Designing a minibinder against a bacterial CENP-V/GFA domain-containing protein

How does a small helical protein grip a surface that mixes oily rings with charges of both signs? This site on a bacterial CENP-V/GFA domain-containing protein has aromatic side chains on its strands and many polar groups in its loops. Covering nonpolar surface is generally favorable, but a polar group stripped of water needs a new partner.

Target sequence: MLEGTCLCGSVRWNLSSIPTSATACSCTACRRYGTLWAYGWEGEEVTLSGQTTAFVRGDSLSFNFCPACGNVSHWRGLGTNEQGKRRVAVNLRLTEPGPIENVPIRHFDGLDSWESRPDDGKCVKDMWF

Starting binder: NIHLKRVKLVKKLLKKAKKLAKVAGKKGGKKIVKKQARKILRKLIKAGVVSKDDAFEFARAAFIEATGEEIVSMLKQFLRNALRREARLARQ

Modelled complex:
């Protein structure tokens, strides 16, 4: 079980288990936020709490940040899939680095190919610091 | 009416996505689903149905840590939403 909190503590997320990868996405938004994402379905692997402000630039998802401290906590699907499940990803920078330091980085090309790049052997500890 | 042409395209692509459900759970099906989903997204961008930003937002949400079945489920809903939007615009 892994928990993340924003800088001021008012926004929180919980993952049911340590993630198997930490995704670094190269898209214009994710590059600016500097986030590492762990994925799940809301109400399954991922629980979200606290009040956020949403930034939406399309029809698919919102980026959610704490209105008090500005920390980007997660992105959240604007709708659900056919089974009524909502896609979410949480910002791993909101958790303590120890439990996830050896989680491998997934480099996802969010600009052109929409593919993960070949594994380069980097883990969270290599990009955290 | 550009929106009527777009409705036609999206219906065609939705049929393709439904066919992908048949292979999504099989060995190698996830790779096939991702490849076909990318092609569908590029066609939607070219036709003006979705923006480039919205297509990559979908790809980021769908292509990472999801099963082939989950990807197809999200893709079908994405196409249904696009179809609903274009059909509404076509009625104006």
């Amino acid at each position: 079980m892994l928990e993340g909190t924003c800088l001021c503590g008012s926004v929180r997320w919980n993952l049911s288990s340590i993630p198997t990868s930490a995704t670094a996405c190269s898209c214009t938004a994710c590059r600016r936020y500097g986030t590492l994402w762990a994925y799940g379905w809301e109400g399954e692997e991922v629980t979200l709490s606290g009040q956020t402000t949403a930034f939406v630039r399309g029809d698919s998802l919102s980026f959610n940040f704490c209105p008090a401290c500005g920390n980007v906590s997660h992105w959240r699907g604007l709708g659900t899939n056919e089974q009524g499940k909502r896609r979410v990803a949480v910002n791993l920078r909101l958790t303590e680095p120890g439990p996830i330091e050896n989680v491998p980085i997934r480099h996802f090309d969010g600009l052109d190919s929409w593919e993960s790049r070949p594994d380069d052997g980097k883990c969270v500890k290599d990009m955290w610091f | 009416n550009i929106h009527l042409k777009r409705v036609k395209l999206v219906k065609k692509l939705l049929k393709k996505a439904k066919k992908l459900a048949k292979v999504a759970g099989k060995k190698g099906g996830k790779k096939i689903v991702k490849k076909q989903a990318r092609k569908i997204l590029r066609k939607l961008i070219k036709a003006g149905v979705v923006s480039k930003d919205d297509a990559f937002e979908f790809a980021r949400a769908a292509f990472i840590e999801a099963t082939g079945e989950e990807i197809v489920s999200m893709l079908k809903q994405f196409l249904r939403n696009a179809l609903r939007r274009e059909a509404r615009l076509a009625r104006q």

Every structure and binding outcome here is a computed prediction, with no laboratory measurement behind it. Each mutant is made from the template, the best binder so far, and compared with it.

1. Q: Binder A61 rests against target W75, while binder E65 hydrogen-bonds to target S21 and touches Y39. After A61L and E65H, is the binder predicted to attach better? A: No, far less well. Those contacts survive, but binder R60 leaves target C25 and C30. The larger leucine may displace its helix, or the glutamate may be missed; this pair cannot tell us which.

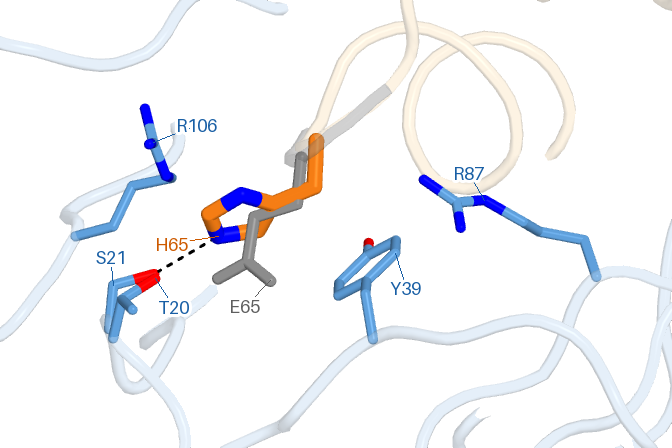
E65H near target S21, Y39 and R106, with the old side chain gray, the new one orange and target residues blue. The close-ups each come from a single predicted structure, whose polar contacts are dashed; some don't hold up in repeat predictions, and the text doesn't count them.

2. Q: Binder I64, in a loop, lies against target Y39, R106 and F108. Would I64E help or hurt the modelled interaction? A: Hurt. Glutamate still meets both rings and adds a hydrogen bond to target S116, but loses R106. That bond probably fails to repay the cost of putting a charge against aromatic surface.

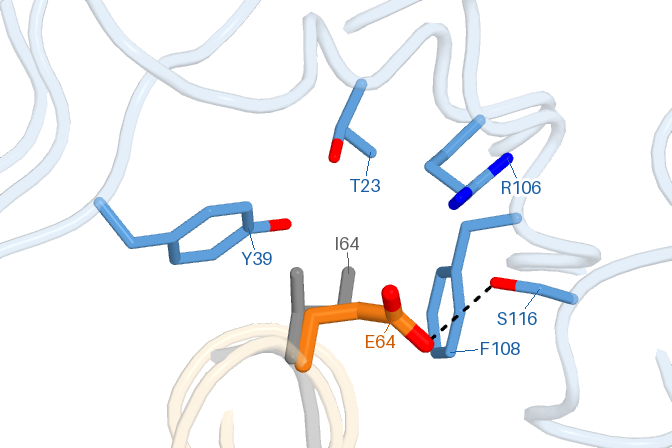
I64E with target Y39, R106, F108 and S116.

3. Q: Binder I64 occupies that aromatic patch, and Q77, in helix 4, touches target N81. How does a mutant with I64L and Q77Y compare with the template in predicted affinity? A: It falls far short. Leucine keeps the patch and adds target T23, while tyrosine only grazes target T80. Losing N81 may matter, but the contacts do not explain so large a drop.

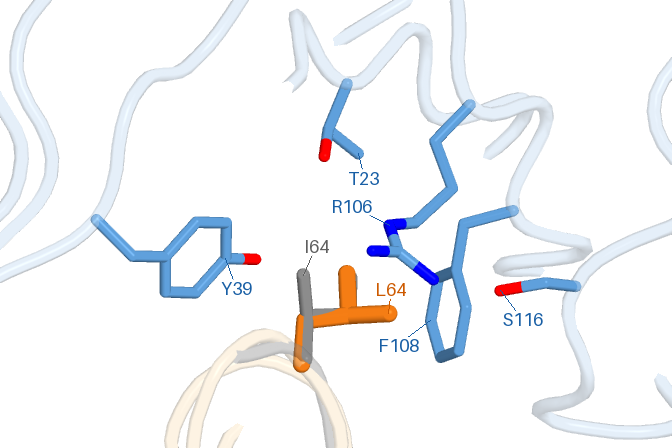
I64L with target T23, Y39, R106 and F108.

4. Q: Binder F58 just brushes target S60, and binder E65 bonds to target S21 and, through its own backbone, R87. Would F58Y with E65Y be expected to bind less well than the template? A: Yes, far less well. Y58 remains marginal. Y65 bonds to target S21 and R106 but loses R87, and binder R42 and I45 leave target W114. A bulky ring in the loop may shift the binder's seating.

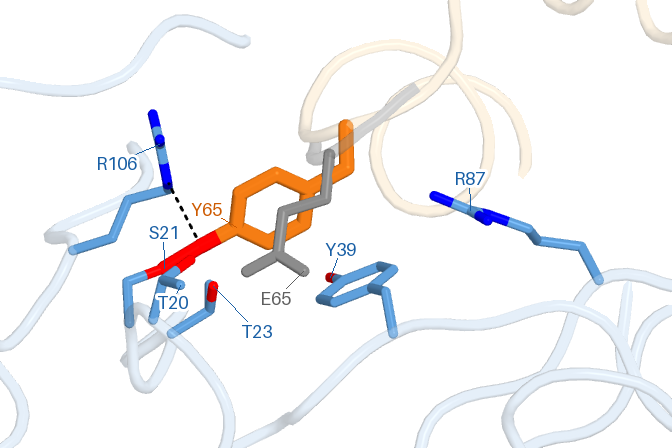
E65Y with target S21, Y39, R87 and R106.

5. Q: Binder D54, in helix 3, hydrogen-bonds to the backbone of target D59 and S60 and to the S60 side chain, despite the negative charge on D59. Does D54Q improve predicted attachment? A: No, it is about as before, and the template stays. Glutamine bonds to D59 alone. Relief from charge repulsion plausibly offsets the lost bonds.

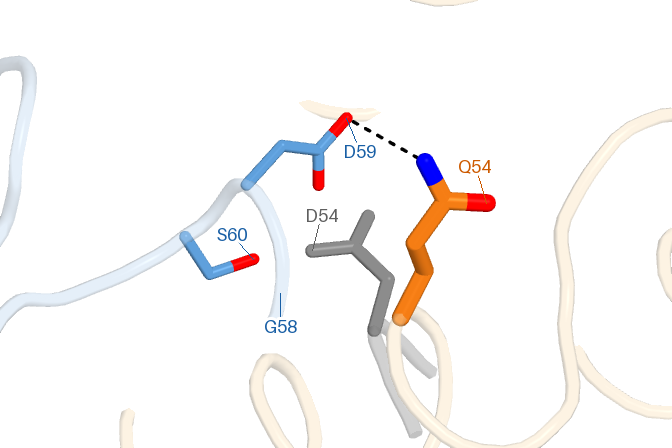
D54Q beside target G58, D59 and S60.

6. Q: Binder F63 leans on target W114, while binder E70 bonds to target W41 and forms a salt bridge with K85. Would F63W with E70W help or hurt the computed interaction? A: Hurt. W63 adds a bond to the W114 backbone, and W70 spreads over target W41, N81 and R87. However, the glutamate's polar links vanish and binder D54 lets go of target D59, which may outweigh the added surface.

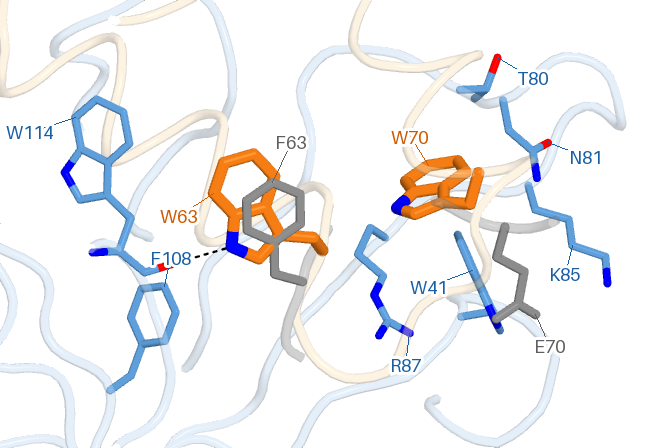
E70W and F63W with target W41, N81, K85, R87 and W114.

7. Q: In helix 3, binder F56 touches target C27 and W114, and binder R60 touches target C25, C30 and F63. How does F56H with R60Y compare in predicted affinity? A: It matches the template closely and is not kept. Histidine retains both partners, while tyrosine reaches further among the target's aromatic residues and hydrogen-bonds to W37 and W75. One mutation may cancel the other, or the extra contacts may be worth little.

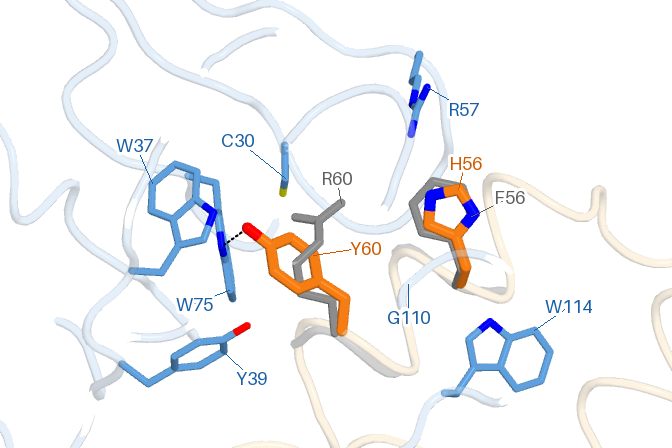
R60Y and F56H with target W37, Y39, W75 and W114.

8. Q: Binder R38, in helix 2, bonds to the backbone of target S113 and W114, while the binder's loop residue A66 scarcely reaches target R87. Would R38I with A66L be expected to bind less well? A: No, better, and this mutant becomes the template. Isoleucine gives up the bonds but stays against W114, and leucine settles onto target W41 and R87. Added nonpolar burial is a likely reason, though neither mutation can claim the credit alone.

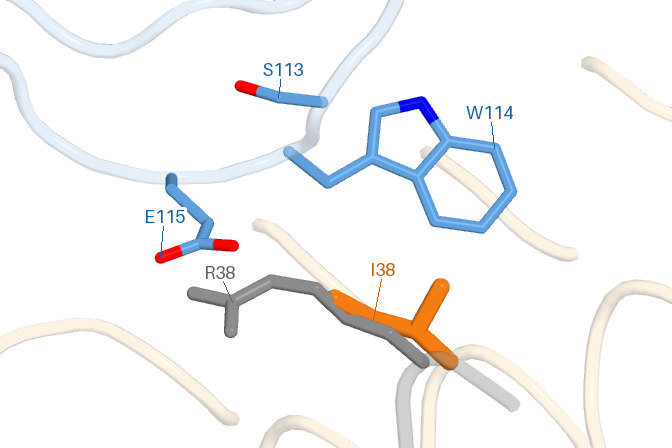
R38I beside target S113, W114 and E115.

9. Q: Binder L41 touches target W114, and binder F56 now lies among target C25, C27, F108, G110 and W114. After L41F and F56Y, is attachment predicted to improve? A: No, it weakens. F41 keeps W114. Y56 bonds to the backbone of target L111 but leaves both cysteines and F108. Satisfying the hydroxyl may draw the ring out of place, although the bulk at 41 could also contribute.

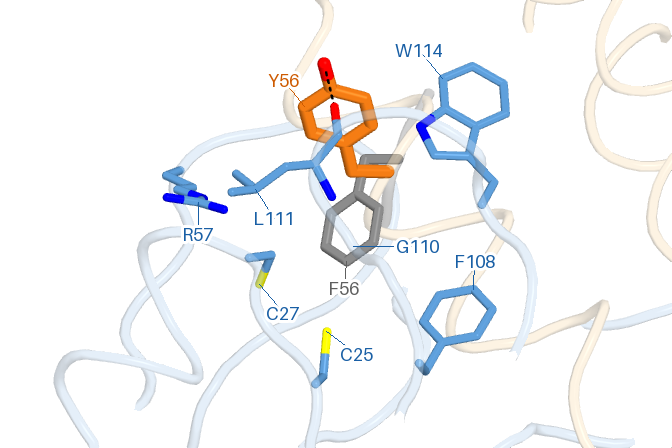
F56Y with target C25, C27, F108, L111 and W114.

10. Q: Binder E57, in helix 3, forms a salt bridge with target R57 and touches L61. Would E57D help or hurt the modelled interaction? A: Help, so it joins the template. Aspartate has the same partners, leaving the gain unexplained by contacts. Perhaps the shorter side chain gives up less freedom to make the bridge in this setting.

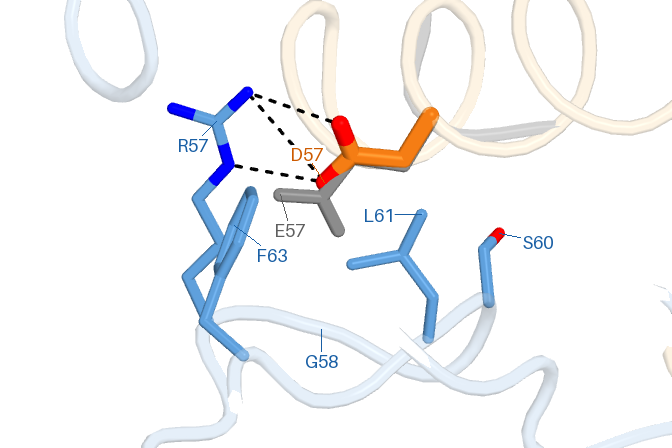
E57D with target R57, L61 and F63.

11. Q: Binder E65 now pairs with target R106 as well as S21, and binder M74, in helix 4, touches target W41 and N81. How does E65Y with M74W compare in computed affinity? A: It falls far below the template. Tryptophan adds target T80 and R87, while tyrosine keeps S21 and meets Y39 but cannot form the salt bridge. Another large drop on replacing E65 suggests that the glutamate matters, though a second mutation accompanies it each time.

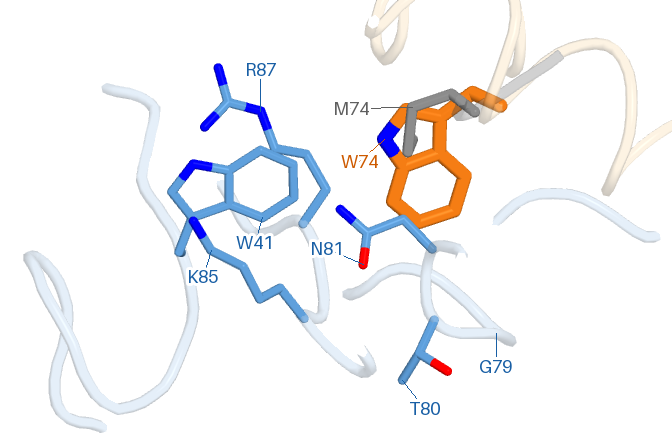
M74W with target W41, T80, N81 and R87.

12. Q: Binder D54 holds the target loop at D59 and S60, while binder F58 only skims S60. Would D54Y with F58Y be predicted to bind less well? A: Yes, by a wide margin. Y54 bonds to target D59 but loses the bonds to the loop's backbone and to S60, and Y58 gains nothing. The ring at 54 is probably too bulky for this polar turn.

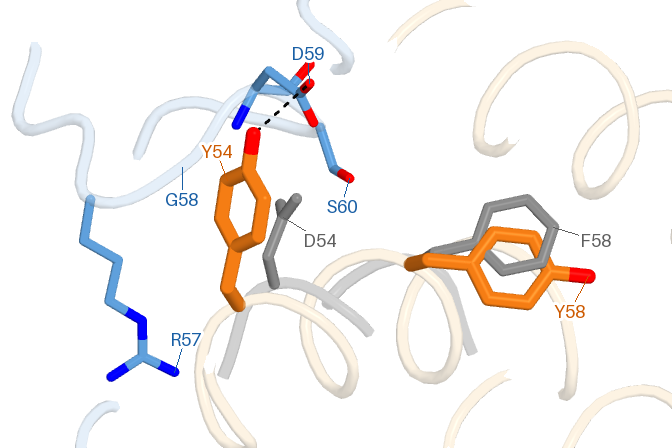
D54Y and F58Y with target R57, G58, D59 and S60.

13. Q: Binder D54 makes its hydrogen bonds close to the like charge of target D59. With D54L alone, does the binder attach better in the model? A: No, much less well. Leucine touches target D59 and S60 without bonding to either. Glutamine also removes the charge and is tolerated, so the likely cost here is covering polar groups while offering them no partner.

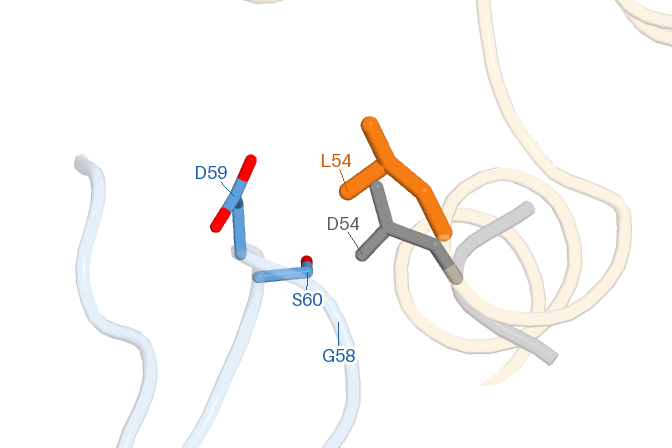
D54L beside target G58, D59 and S60.

14. Q: Binder I64 sits on its aromatic patch with a backbone bond to target R87, and binder S73, in helix 4, bonds to target E82 and Q83. Would I64P with S73K help or hurt predicted binding? A: Neither, really, so the template stands. Proline keeps the patch without the R87 bond, and lysine lies along E82 while bonding to Q83. Nonpolar contact at 64 may count for more than the backbone bond.

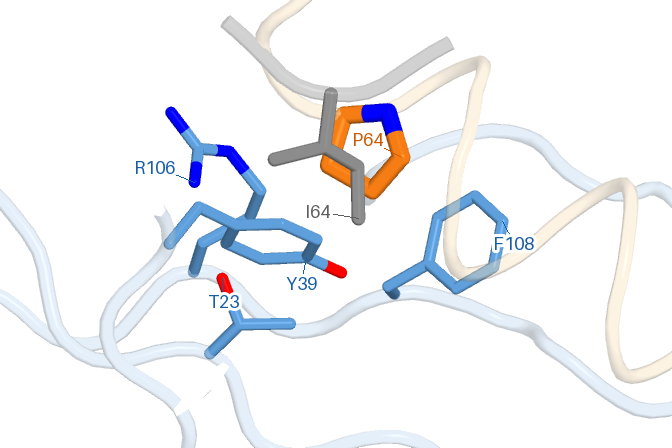
I64P with target Y39, R106 and F108.

15. Q: Binder R60 now touches target L61 and W75, near the positive charge of target R57, and binder I64 still meets target Y39, R106 and F108. How does R60H with I64V compare in predicted affinity? A: It outperforms the template and replaces it. Histidine nestles among target C25, W37, Y39 and W75 and hydrogen-bonds to Y39, while valine keeps the patch. A mostly neutral ring plausibly suits this pocket and eases repulsion, but the two mutations are not separated.

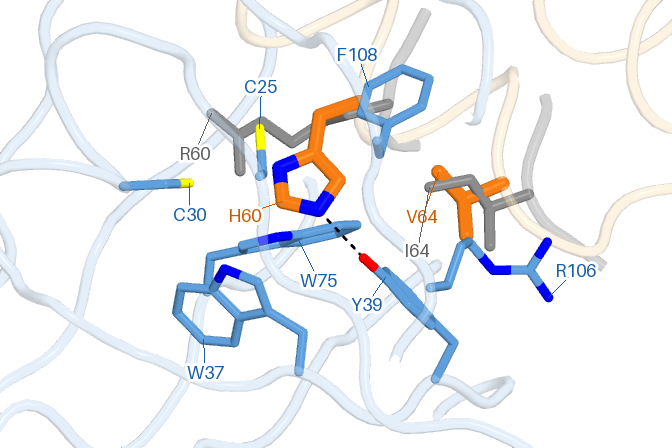
R60H and I64V with target C25, W37, Y39, W75, R106 and F108.

16. Q: Binder D57 bridges to target R57 and touches target L61 and F63. Would the reversal D57E be expected to bind less well? A: No, about as well, and aspartate stays. Glutamate keeps those partners and adds a bond to the L61 backbone. The earlier advantage of the shorter acid apparently depends on its surroundings.

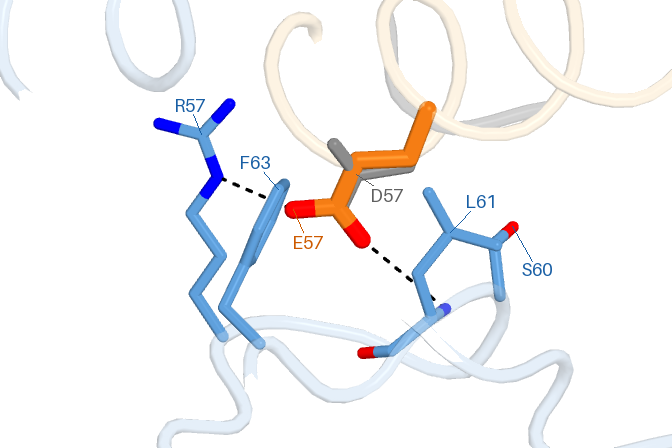
D57E with target R57, L61 and F63.

17. Q: Binder D54 still bonds to target D59 and S60, and its neighbor A55 touches target W114. After D54L and A55W, is the binder predicted to attach better? A: No, far less well. Leucine touches only target G58, and tryptophan meets W114 while binder R42 loses its hold on target D112 and W114. D54L alone is very costly in an earlier template, so it may suffice to explain this result.

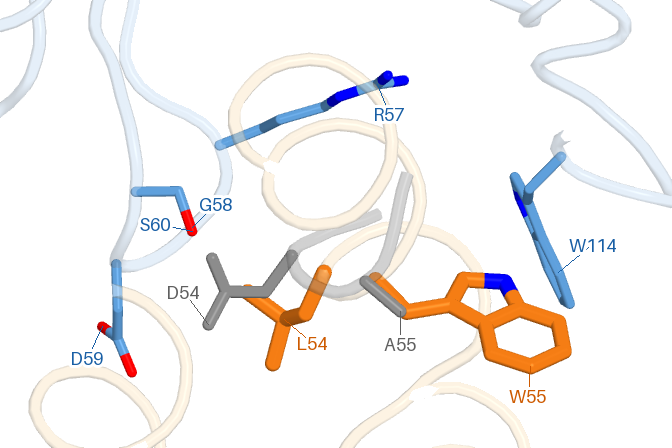
D54L and A55W with target G58, D59, S60 and W114.

The best design overall is mutant 15, which carries R38I, E57D, R60H, I64V and A66L. It is predicted to bind far better than the starting binder, and its interface is modelled with confidence.

Final binder: NIHLKRVKLVKKLLKKAKKLAKVAGKKGGKKIVKKQAIKILRKLIKAGVVSKDDAFDFAHAAFVELTGEEIVSMLKQFLRNALRREARLARQ

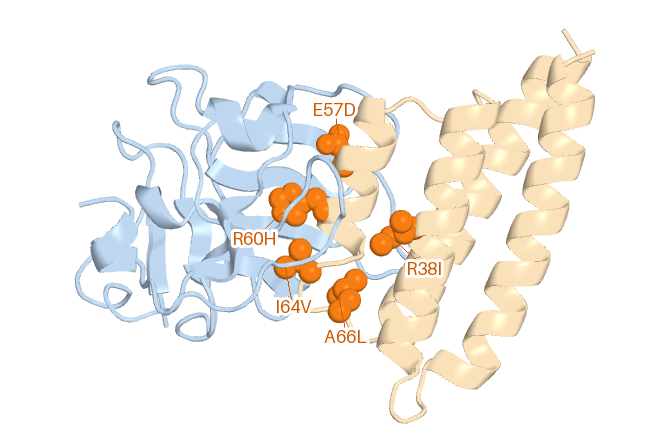
The whole final complex, with the target pale blue, the binder pale orange and side chains that differ from the start as orange spheres.

What, then, does this target want? The predictions favor nonpolar cover for its aromatic residues. Binder I38, L41, A55, F56, A59 and F63 surround target W114, a compact nonpolar residue at binder 64 lies on target Y39 and F108, and binder L66 covers target W41. Histidine at binder 60, in company with V64, suits the pocket formed by target W37, Y39 and W75.

Around that core, the predictions favor well-matched polar groups: aspartate or glutamine at binder 54 for the target loop around D59, an acid at binder 57 for target R57, and probably glutamate at binder 65 for target S21 and R106. They argue against leucine at 54 and a negative charge at 64, and, on the evidence of paired mutations only, against rings at 54, 65 or 70. Above all, they give no reason to enlarge a side chain merely to touch more of the target when a useful hydrogen bond or salt bridge is the price.